The target is coenzyme PQQ synthesis protein D (PqqD) from Streptosporangiaceae, possibly one domain of it.

Target sequence: MSYVRHPQVLWDDVDGQLVLCHTETAQYYELNPMGEKLWRACDGIDLEAMTRLLAETHPEVDLASLAGDVRSYVATLLEENLLCLREG

The site considered here is mostly helical, including P33, M34 and a stretch from A64 to E80. It also takes in strand residues Q27 and Y29 and loop residues such as E30 to N32 and H58.

The binder is a nanobody, numbered sequentially along its chain, and it starts without a reliable pose on the target.

Starting binder: QVQLQESGGGLVQAGGSLRLSCAKSGRTLSTNVIGWFRQAPGKEREFVAAIRWYSGSTNYADSVKGRFTILRDKGMNTAYLQMNSLEPEDTAVYYCAASKDLPPPGGEYDFWGQGTQVTVSS

Folding the sequences together gives this model.
């Protein structure tokens, strides 16, 4: 399974934070540094690759624990309709 | 911007229990970690416990392991510190803190509450 950004979500940097606007719901979101890095990479990436991406900048975090954080954060993004699943 | 407000402190006898709350305001996707720290008079602030907001994964200082439990309720946007088997050495001002990143357990946090006093009498 891989993840892509929802096509109706606009985003921009505001004061060094990534801000998302879902144009269908008019909801705004501020992403944290982890979320921003994942968001920029969501062009057909899977959870394992997302975890490896974050591990590069968080070497002190246990890999299994980081994978859990990624999975839970991505699930939240899906619940908010900010990401879409792409199946083969 | 995250704002934090602690509550639940007070006076309790040794062996007793207290539950601290930390109400968090702000955007749902901005906080990765909530931590509890404490500072007794004349001592440096020390790490007590932390919880990763999304996964629920926890870390504890050795001095509180088995006695304290950190919890969070994403729906209520609130973190809790359940403190059992309290000892006089647990007397301190307890602070809630939030980070937008994944700091190490005793690391740097971005936002801090005002603190709530916990006093354990013998």
């Amino acid at each position: 399974m891989s993840y892509v950004r929802h096509p109706q979500v606009l985003w921009d940097d505001v004061d060094g934070q990534l801000v998302l606007c879902h144009t269908e719901t008019a909801q705004y979101y501020e992403l944290n540094p982890m979320g921003e890095k994942l968001w920029r990479a969501c062009d057909g990436i899977d959870l394992e690759a997302m975890t490896r991406l974050l591990a590069e900048t968080h070497p002190e975090v246990d890999l299994a624990s980081l994978a859990g954080d990624v999975r839970s954060y991505v699930a939240t993004l899906l619940e908010e309709n900010l990401l879409c699943l792409r199946e083969g | 911007q995250v704002q934090l407000q602690e509550s639940g402190g007070g006076l309790v006898q040794a062996g007793g229990s207290l539950r601290l709350s930390c109400a968090k305001s702000g955007r749902t996707l901005s906080t990765n970690v909530i931590g509890w720290f404490r500072q007794a008079p004349g001592k440096e602030r020390e790490f007590v416990a932390a919880i990763r907001w999304y996964s629920g994964s926890t870390n504890y200082a050795d001095s509180v392991k088995g006695r304290f439990t950190i919890l969070r309720d994403k729906g209520m946007n609130t973190a809790y510190l359940q403190m059992n088997s309290l000892e006089p050495e647990d007397t301190a001002v307890y602070y809630c803190a939030a980070s937008k990143d994944l700091p190490p357990p005793g690391g740097e946090y971005d936002f801090w509450g005002q603190g709530t006093q916990v006093t354990v009498s013998s």

All structures and binding outcomes here are computed, and none is measured. Each mutant is built on the best design so far and compared with it.

## Mutant 1

Problem: Characterise the predicted binding outcome of L29N/T31V in CDR1.

Solution: Essentially unchanged binding. Position 29 turns polar and 31 hydrophobic, but the binder still has no reliable pose. The starting design stays.

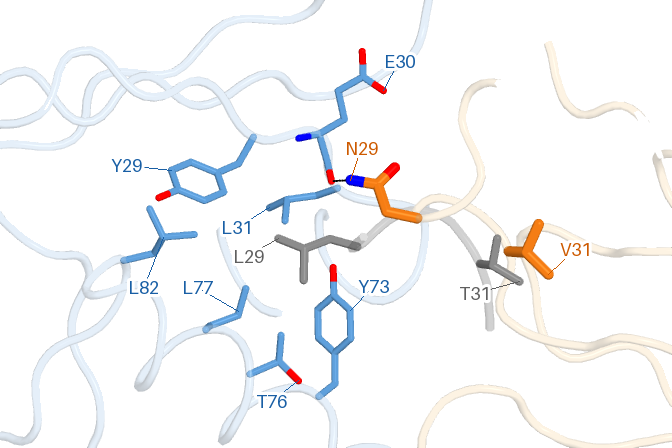
L29N/T31V near target L31, Y73 and L77, with old side chains gray, new ones orange and target residues blue. The close-ups each come from a single predicted structure, whose polar contacts are dashed; a bond that most other predictions lack is treated as absent in the text.

## Mutant 2

Problem: What does R27T/T31E in CDR1 do to predicted affinity?

Solution: Nothing meaningful. Making the loop more negative leaves its placement uncertain, and the mutations are dropped.

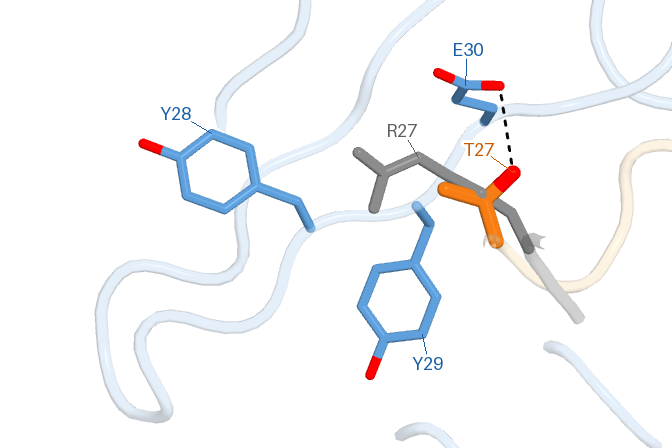
R27T near target Y28, Y29 and E30.

## Mutant 3

Problem: Would Y54H/S55P in CDR2 leave the binder binding any differently?

Solution: Yes, more weakly, by prediction. Proline restricts the backbone and histidine offers a smaller ring, but without a trustworthy pose the cause is unclear.

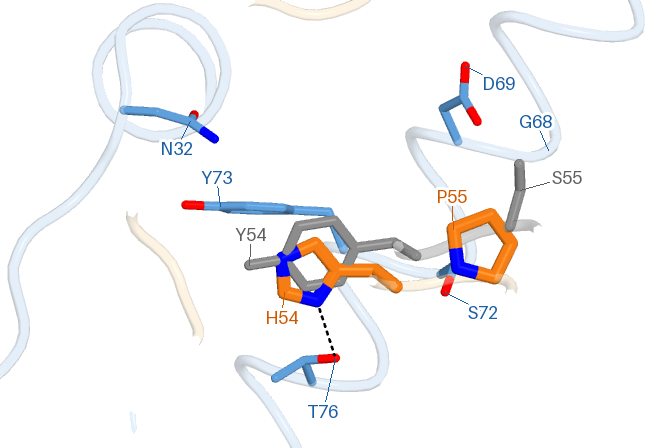
Y54H/S55P near target D69, S72 and Y73.

## Mutant 4

Problem: Does D101Y in CDR3 weaken predicted binding?

Solution: Yes, it does. This lone mutation favors the small acid over a bulky ring, though no dependable contacts show why.

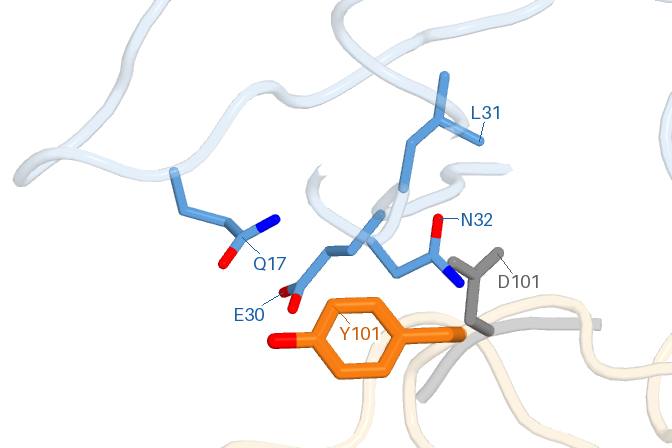
D101Y near target Q17, E30 and N32, with the old binder overlaid on the new pose.

## Mutant 5

Problem: Give a verdict on L29W/Y54P, in CDR1 and CDR2: tighter, looser or the same?

Solution: Looser, as modelled. CDR1 gains a large aromatic group and CDR2 loses one, and the binder remains unplaced.

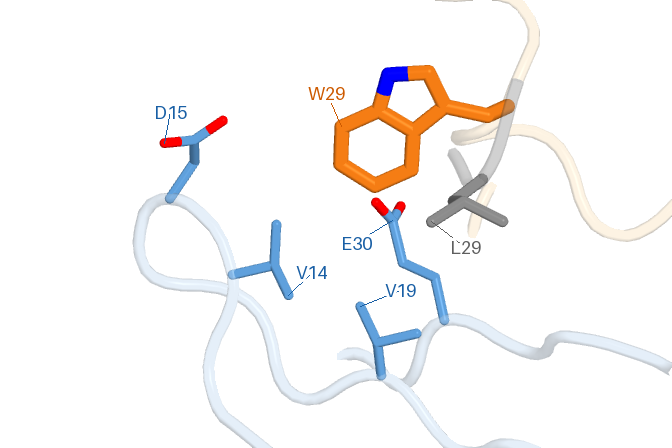
L29W near target V14, V19 and E30, with the old binder overlaid.

## Mutant 6

Problem: Characterise the computed effect of S30D/S55H, in CDR1 and CDR2.

Solution: Binding is about unchanged. Larger polar groups replace both serines without settling the pose, so the starting design stays.

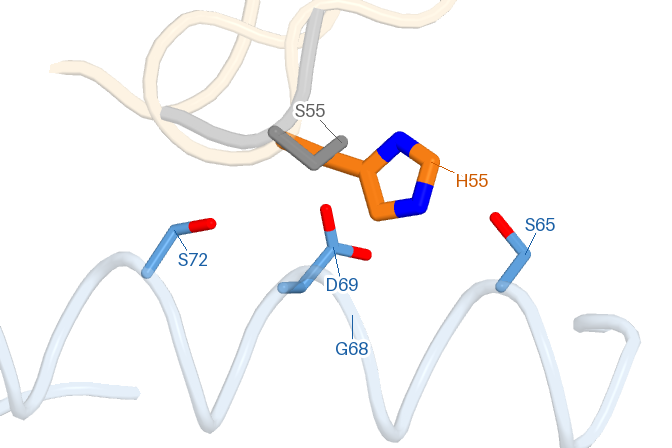
S55H near target S65, G68 and D69.

## Mutant 7

Problem: What does L29S/S30G in CDR1 do to expected affinity?

Solution: It lowers it. The loop loses hydrophobic bulk and probably gains flexibility, though no reliable pose confirms either as the cause.

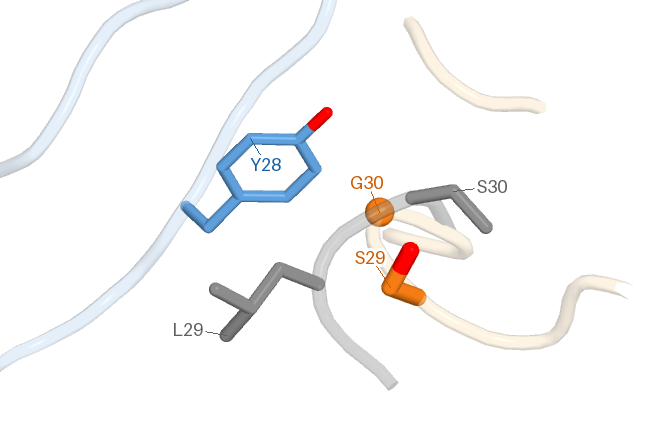
L29S/S30G near target Y28, with the old binder overlaid.

## Mutant 8

Problem: Would S30E/S57P, in CDR1 and CDR2, alter predicted binding?

Solution: No, hardly at all. An added acid and a more constrained backbone yield no convincing interface, and neither is kept.

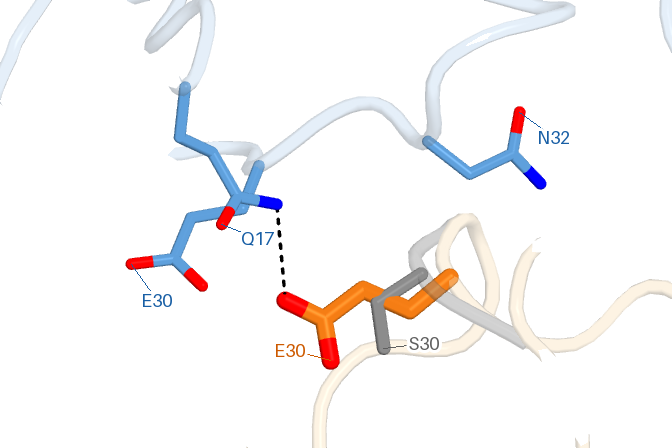
S30E near target Q17, E30 and N32.

## Mutant 9

Problem: Does S30R/R52P, in CDR1 and CDR2, weaken modelled binding?

Solution: Yes. One loop gains an arginine while the other loses its own to proline. With the pose unresolved, the loss cannot be traced to contacts.

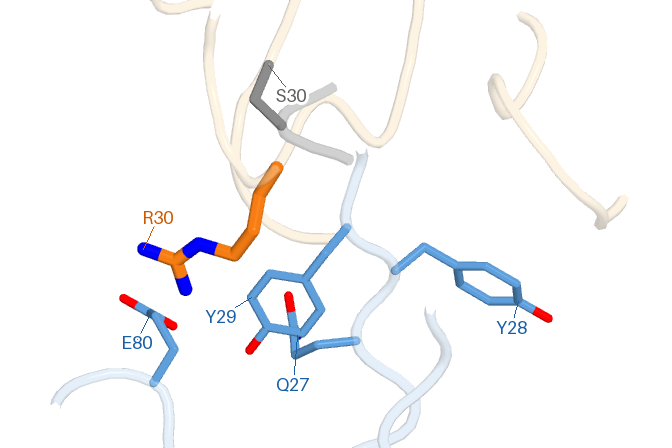
S30R near target Q27, Y29 and E80, with the old binder overlaid.

## Mutant 10

Problem: Is L29E/L102M, in CDR1 and CDR3, predicted to bind more tightly, more loosely or the same?

Solution: More loosely. One leucine becomes charged and the other stays hydrophobic, again with no credible pose. The starting design is still the best design so far.

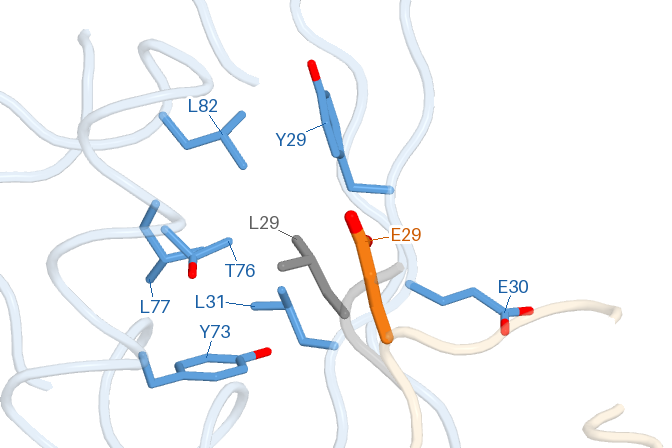
L29E near target L31, Y73 and L77.

## Mutant 11

Problem: Characterise the predicted outcome of L29M/S55Y, in CDR1 and CDR2.

Solution: Greatly improved binding, and a defined pose appears. Binder M29 nestles against target L31, Y73, T76 and L77, a largely hydrophobic patch that plausibly suits a flexible, nonpolar side chain. Its backbone hydrogen-bonds to the backbone of target E30 and N32, and also to the side chains of target N32 and Y73.

Binder Y55 lies against target S65, G68 and D69, where glycine's lack of a side chain may leave room for a ring. The mutations arrive together, so neither earns sole credit. Both are carried forward.

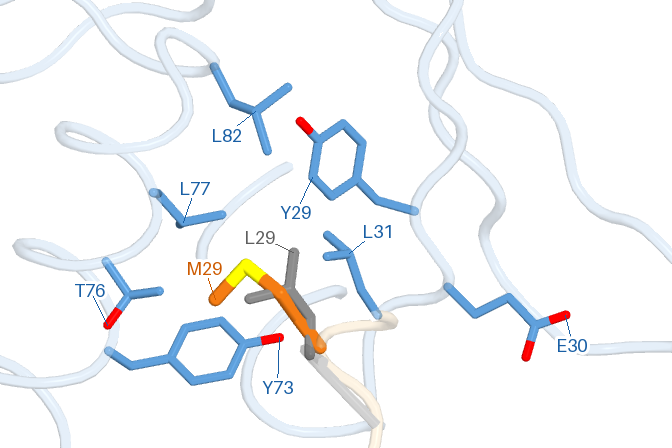
L29M among target L31, Y73, T76 and L77.

## Mutant 12

Problem: What does R27H/E108D, in CDR1 and CDR3, do to computed affinity?

Solution: It raises it. Binder R27 has no lasting contact, whereas H27 rests against target E30 and hydrogen-bonds to it. Position 108 makes no stable contact in either form.

Elsewhere, binder K100 and D101 gain packing on target P33, and D101 on target H58. Binder L102 leaves H58, and target N32 loses hydrogen bonds to binder N32 and the M29 backbone. The gain may reflect this wider resettling. Both mutations are kept.

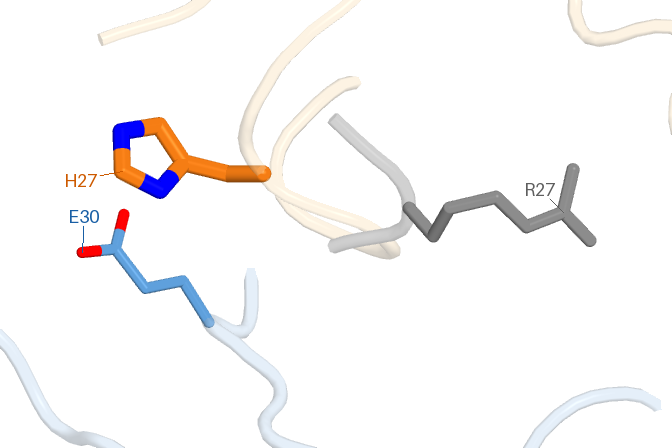
R27H beside target E30, with the old binder overlaid.

## Mutant 13

Problem: Would Y54F/Y55S in CDR2 leave the binder binding any differently?

Solution: Yes, it is predicted to bind more weakly. Binder F54 covers target S72, Y73 and T76 as tyrosine does. S55, however, only grazes target G68, D69 and S72, giving up the ring's packing on G68 and D69. Binder R52 gains contact with D69, evidently without compensating. The lost ring is a plausible cause, but the missing hydroxyl at 54 may also matter.

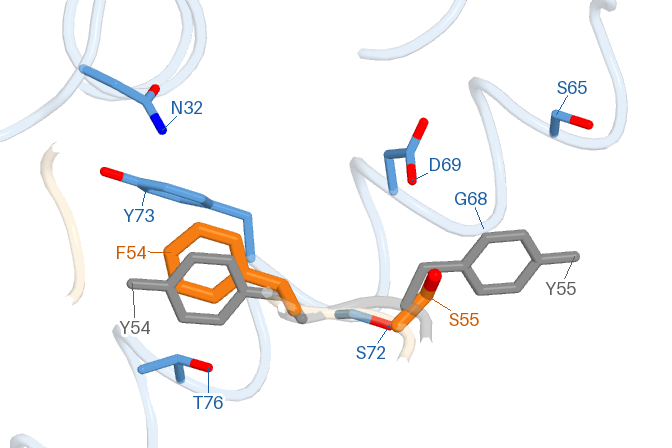
Y54F/Y55S beside target G68, D69, S72 and Y73.

## Mutant 14

Problem: Does T31I in CDR1 weaken predicted binding?

Solution: No, it strengthens it. Binder T31 merely brushes target N32, while I31 hydrogen-bonds to it through the binder's backbone. Isoleucine's side chain cannot form such a bond, so it may help by positioning the loop. This mutation acts alone and joins the best design so far.

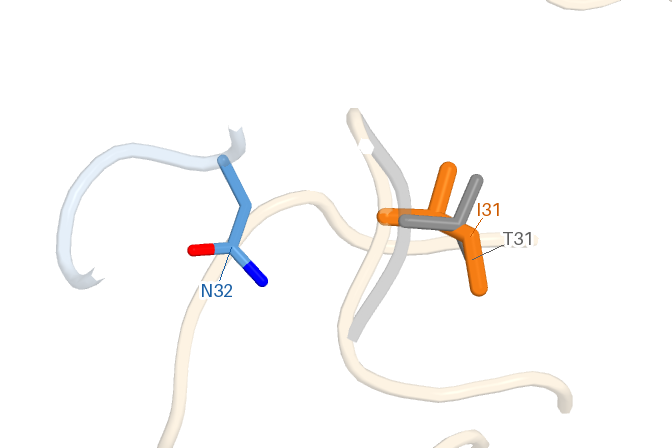
T31I beside target N32.

## Mutant 15

Problem: Give a verdict on N32F/Y54F, in CDR1 and CDR2: tighter, looser or the same?

Solution: Looser, by prediction. Binder N32 lightly touches target N32, M34 and D69, whereas F32 packs against M34 and D69. F54 keeps the tyrosine's contacts, and binder H27 gains packing on target Y29. But binder R52 loses its hydrogen bond to the target S65 backbone, and D101 loses both bonding and packing with target H58. The added bulk may disturb neighboring loops.

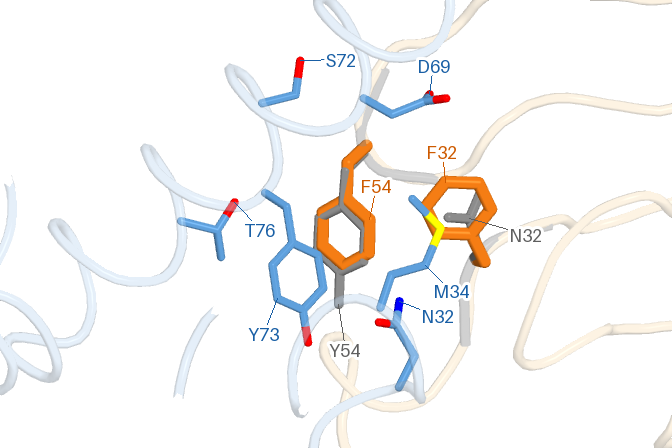
N32F/Y54F beside target M34, D69, S72 and Y73.

## Mutant 16

Problem: Characterise the modelled outcome of H27R/N32F in CDR1.

Solution: Impaired binding. Binder H27 by now only skims target Q27 and Y29, while R27 forms a salt bridge with target E30. F32 again meets target M34 and D69. Yet binder R52 again loses its bond to target S65, and D101 its packing on target H58. An attractive new contact need not improve the whole interface.

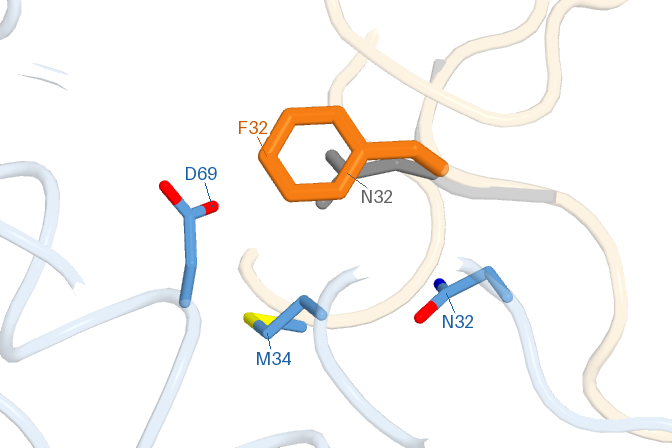
N32F beside target N32, M34 and D69.

## Mutant 17

Problem: What does N32F/K100S, in CDR1 and CDR3, do to predicted affinity?

Solution: It lowers it sharply. Binder F32 makes only glancing contact with target N32. S100 trades lysine's packing on target P33 for packing and a backbone hydrogen bond with target N32. Binder S30 loses packing on target E30, and the same R52 and D101 contacts disappear. Their loss in every N32F mutant implicates phenylalanine, while the steeper fall suggests that lysine's long chain also matters.

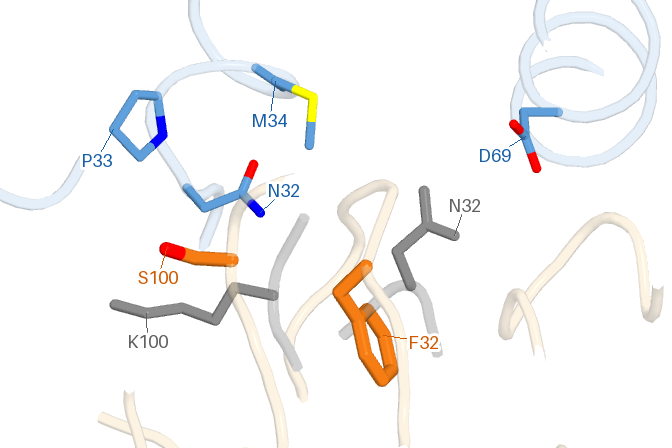
N32F/K100S near target N32, P33 and M34.

## Mutant 18

Problem: Would V33A/Y54F, in CDR1 and CDR2, change expected binding?

Solution: Yes, the mutant binds more weakly in the model. Position 33 has no stable target contact either way, and F54 retains the tyrosine's packing. Binder H27 gains contact with target Y29, but D101 loses packing on target H58 and L102 on target V61. Valine may support CDR3 from within the binder, though Y54F could share the blame.

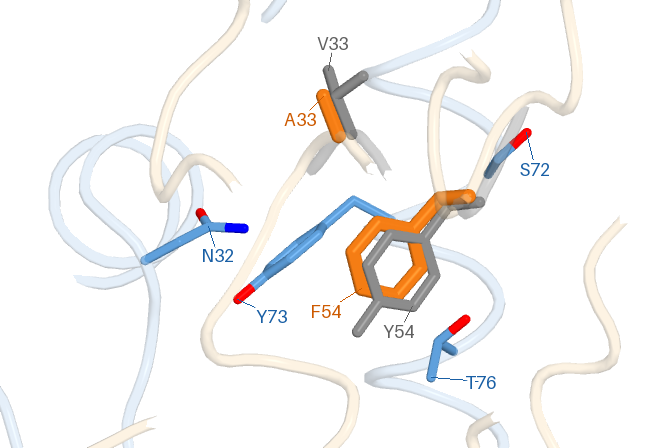
V33A/Y54F near target N32, S72, Y73 and T76.

## Mutant 19

Problem: Does Y54P/D101Y, in CDR2 and CDR3, weaken computed binding?

Solution: Yes, severely, and the pose becomes unreliable. The mutations remove the ring that covers target S72, Y73 and T76, along with the aspartate that packs against target P33 and hydrogen-bonds to target H58. Either loss, or both, could be responsible.

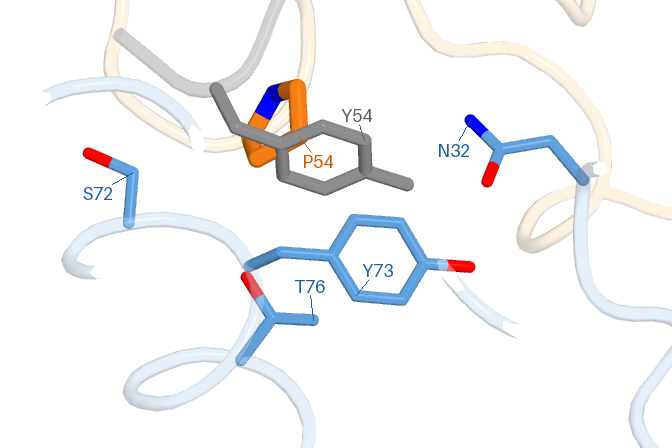
Y54P near target S72, Y73 and T76.

## What the target wants

The best design overall is mutant 14, carrying R27H/L29M/T31I/S55Y/E108D. It has a confidently modelled interface and is predicted to bind far better than the start.

Final binder: QVQLQESGGGLVQAGGSLRLSCAKSGHTMSINVIGWFRQAPGKEREFVAAIRWYYGSTNYADSVKGRFTILRDKGMNTAYLQMNSLEPEDTAVYYCAASKDLPPPGGDYDFWGQGTQVTVSS

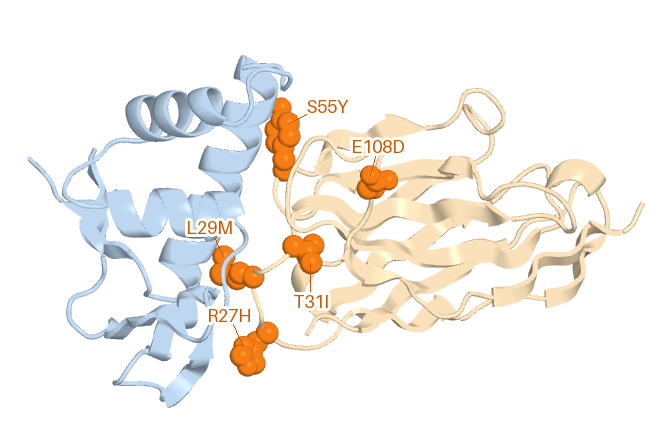
The final complex, with the target pale blue, the binder pale orange and side chains that differ from the start as orange spheres.

In CDR1, the predictions favor methionine at 29 against target L31, Y73, T76 and L77, and isoleucine at 31. Backbone hydrogen bonds from binder positions 29 to 31 fasten the loop to target E30 and N32.

In CDR2, they favor tyrosines at 54 and 55, lying along the target helix from S65 to T76. Binder R52 supplies a positive charge for target D69 and hydrogen bonds to target S65.

In CDR3, they favor a long side chain at 100 against target P33 and a small acid at 101 for target H58. Binder L102 and P103 add nonpolar packing on target V61 and E60, respectively.

The predictions disfavor tyrosine at binder position 101. They also disfavor mutants with phenylalanine at 32, phenylalanine or proline at 54, or smaller side chains at 33, 55 or 100, although these mutations appear only in pairs and their individual costs remain uncertain.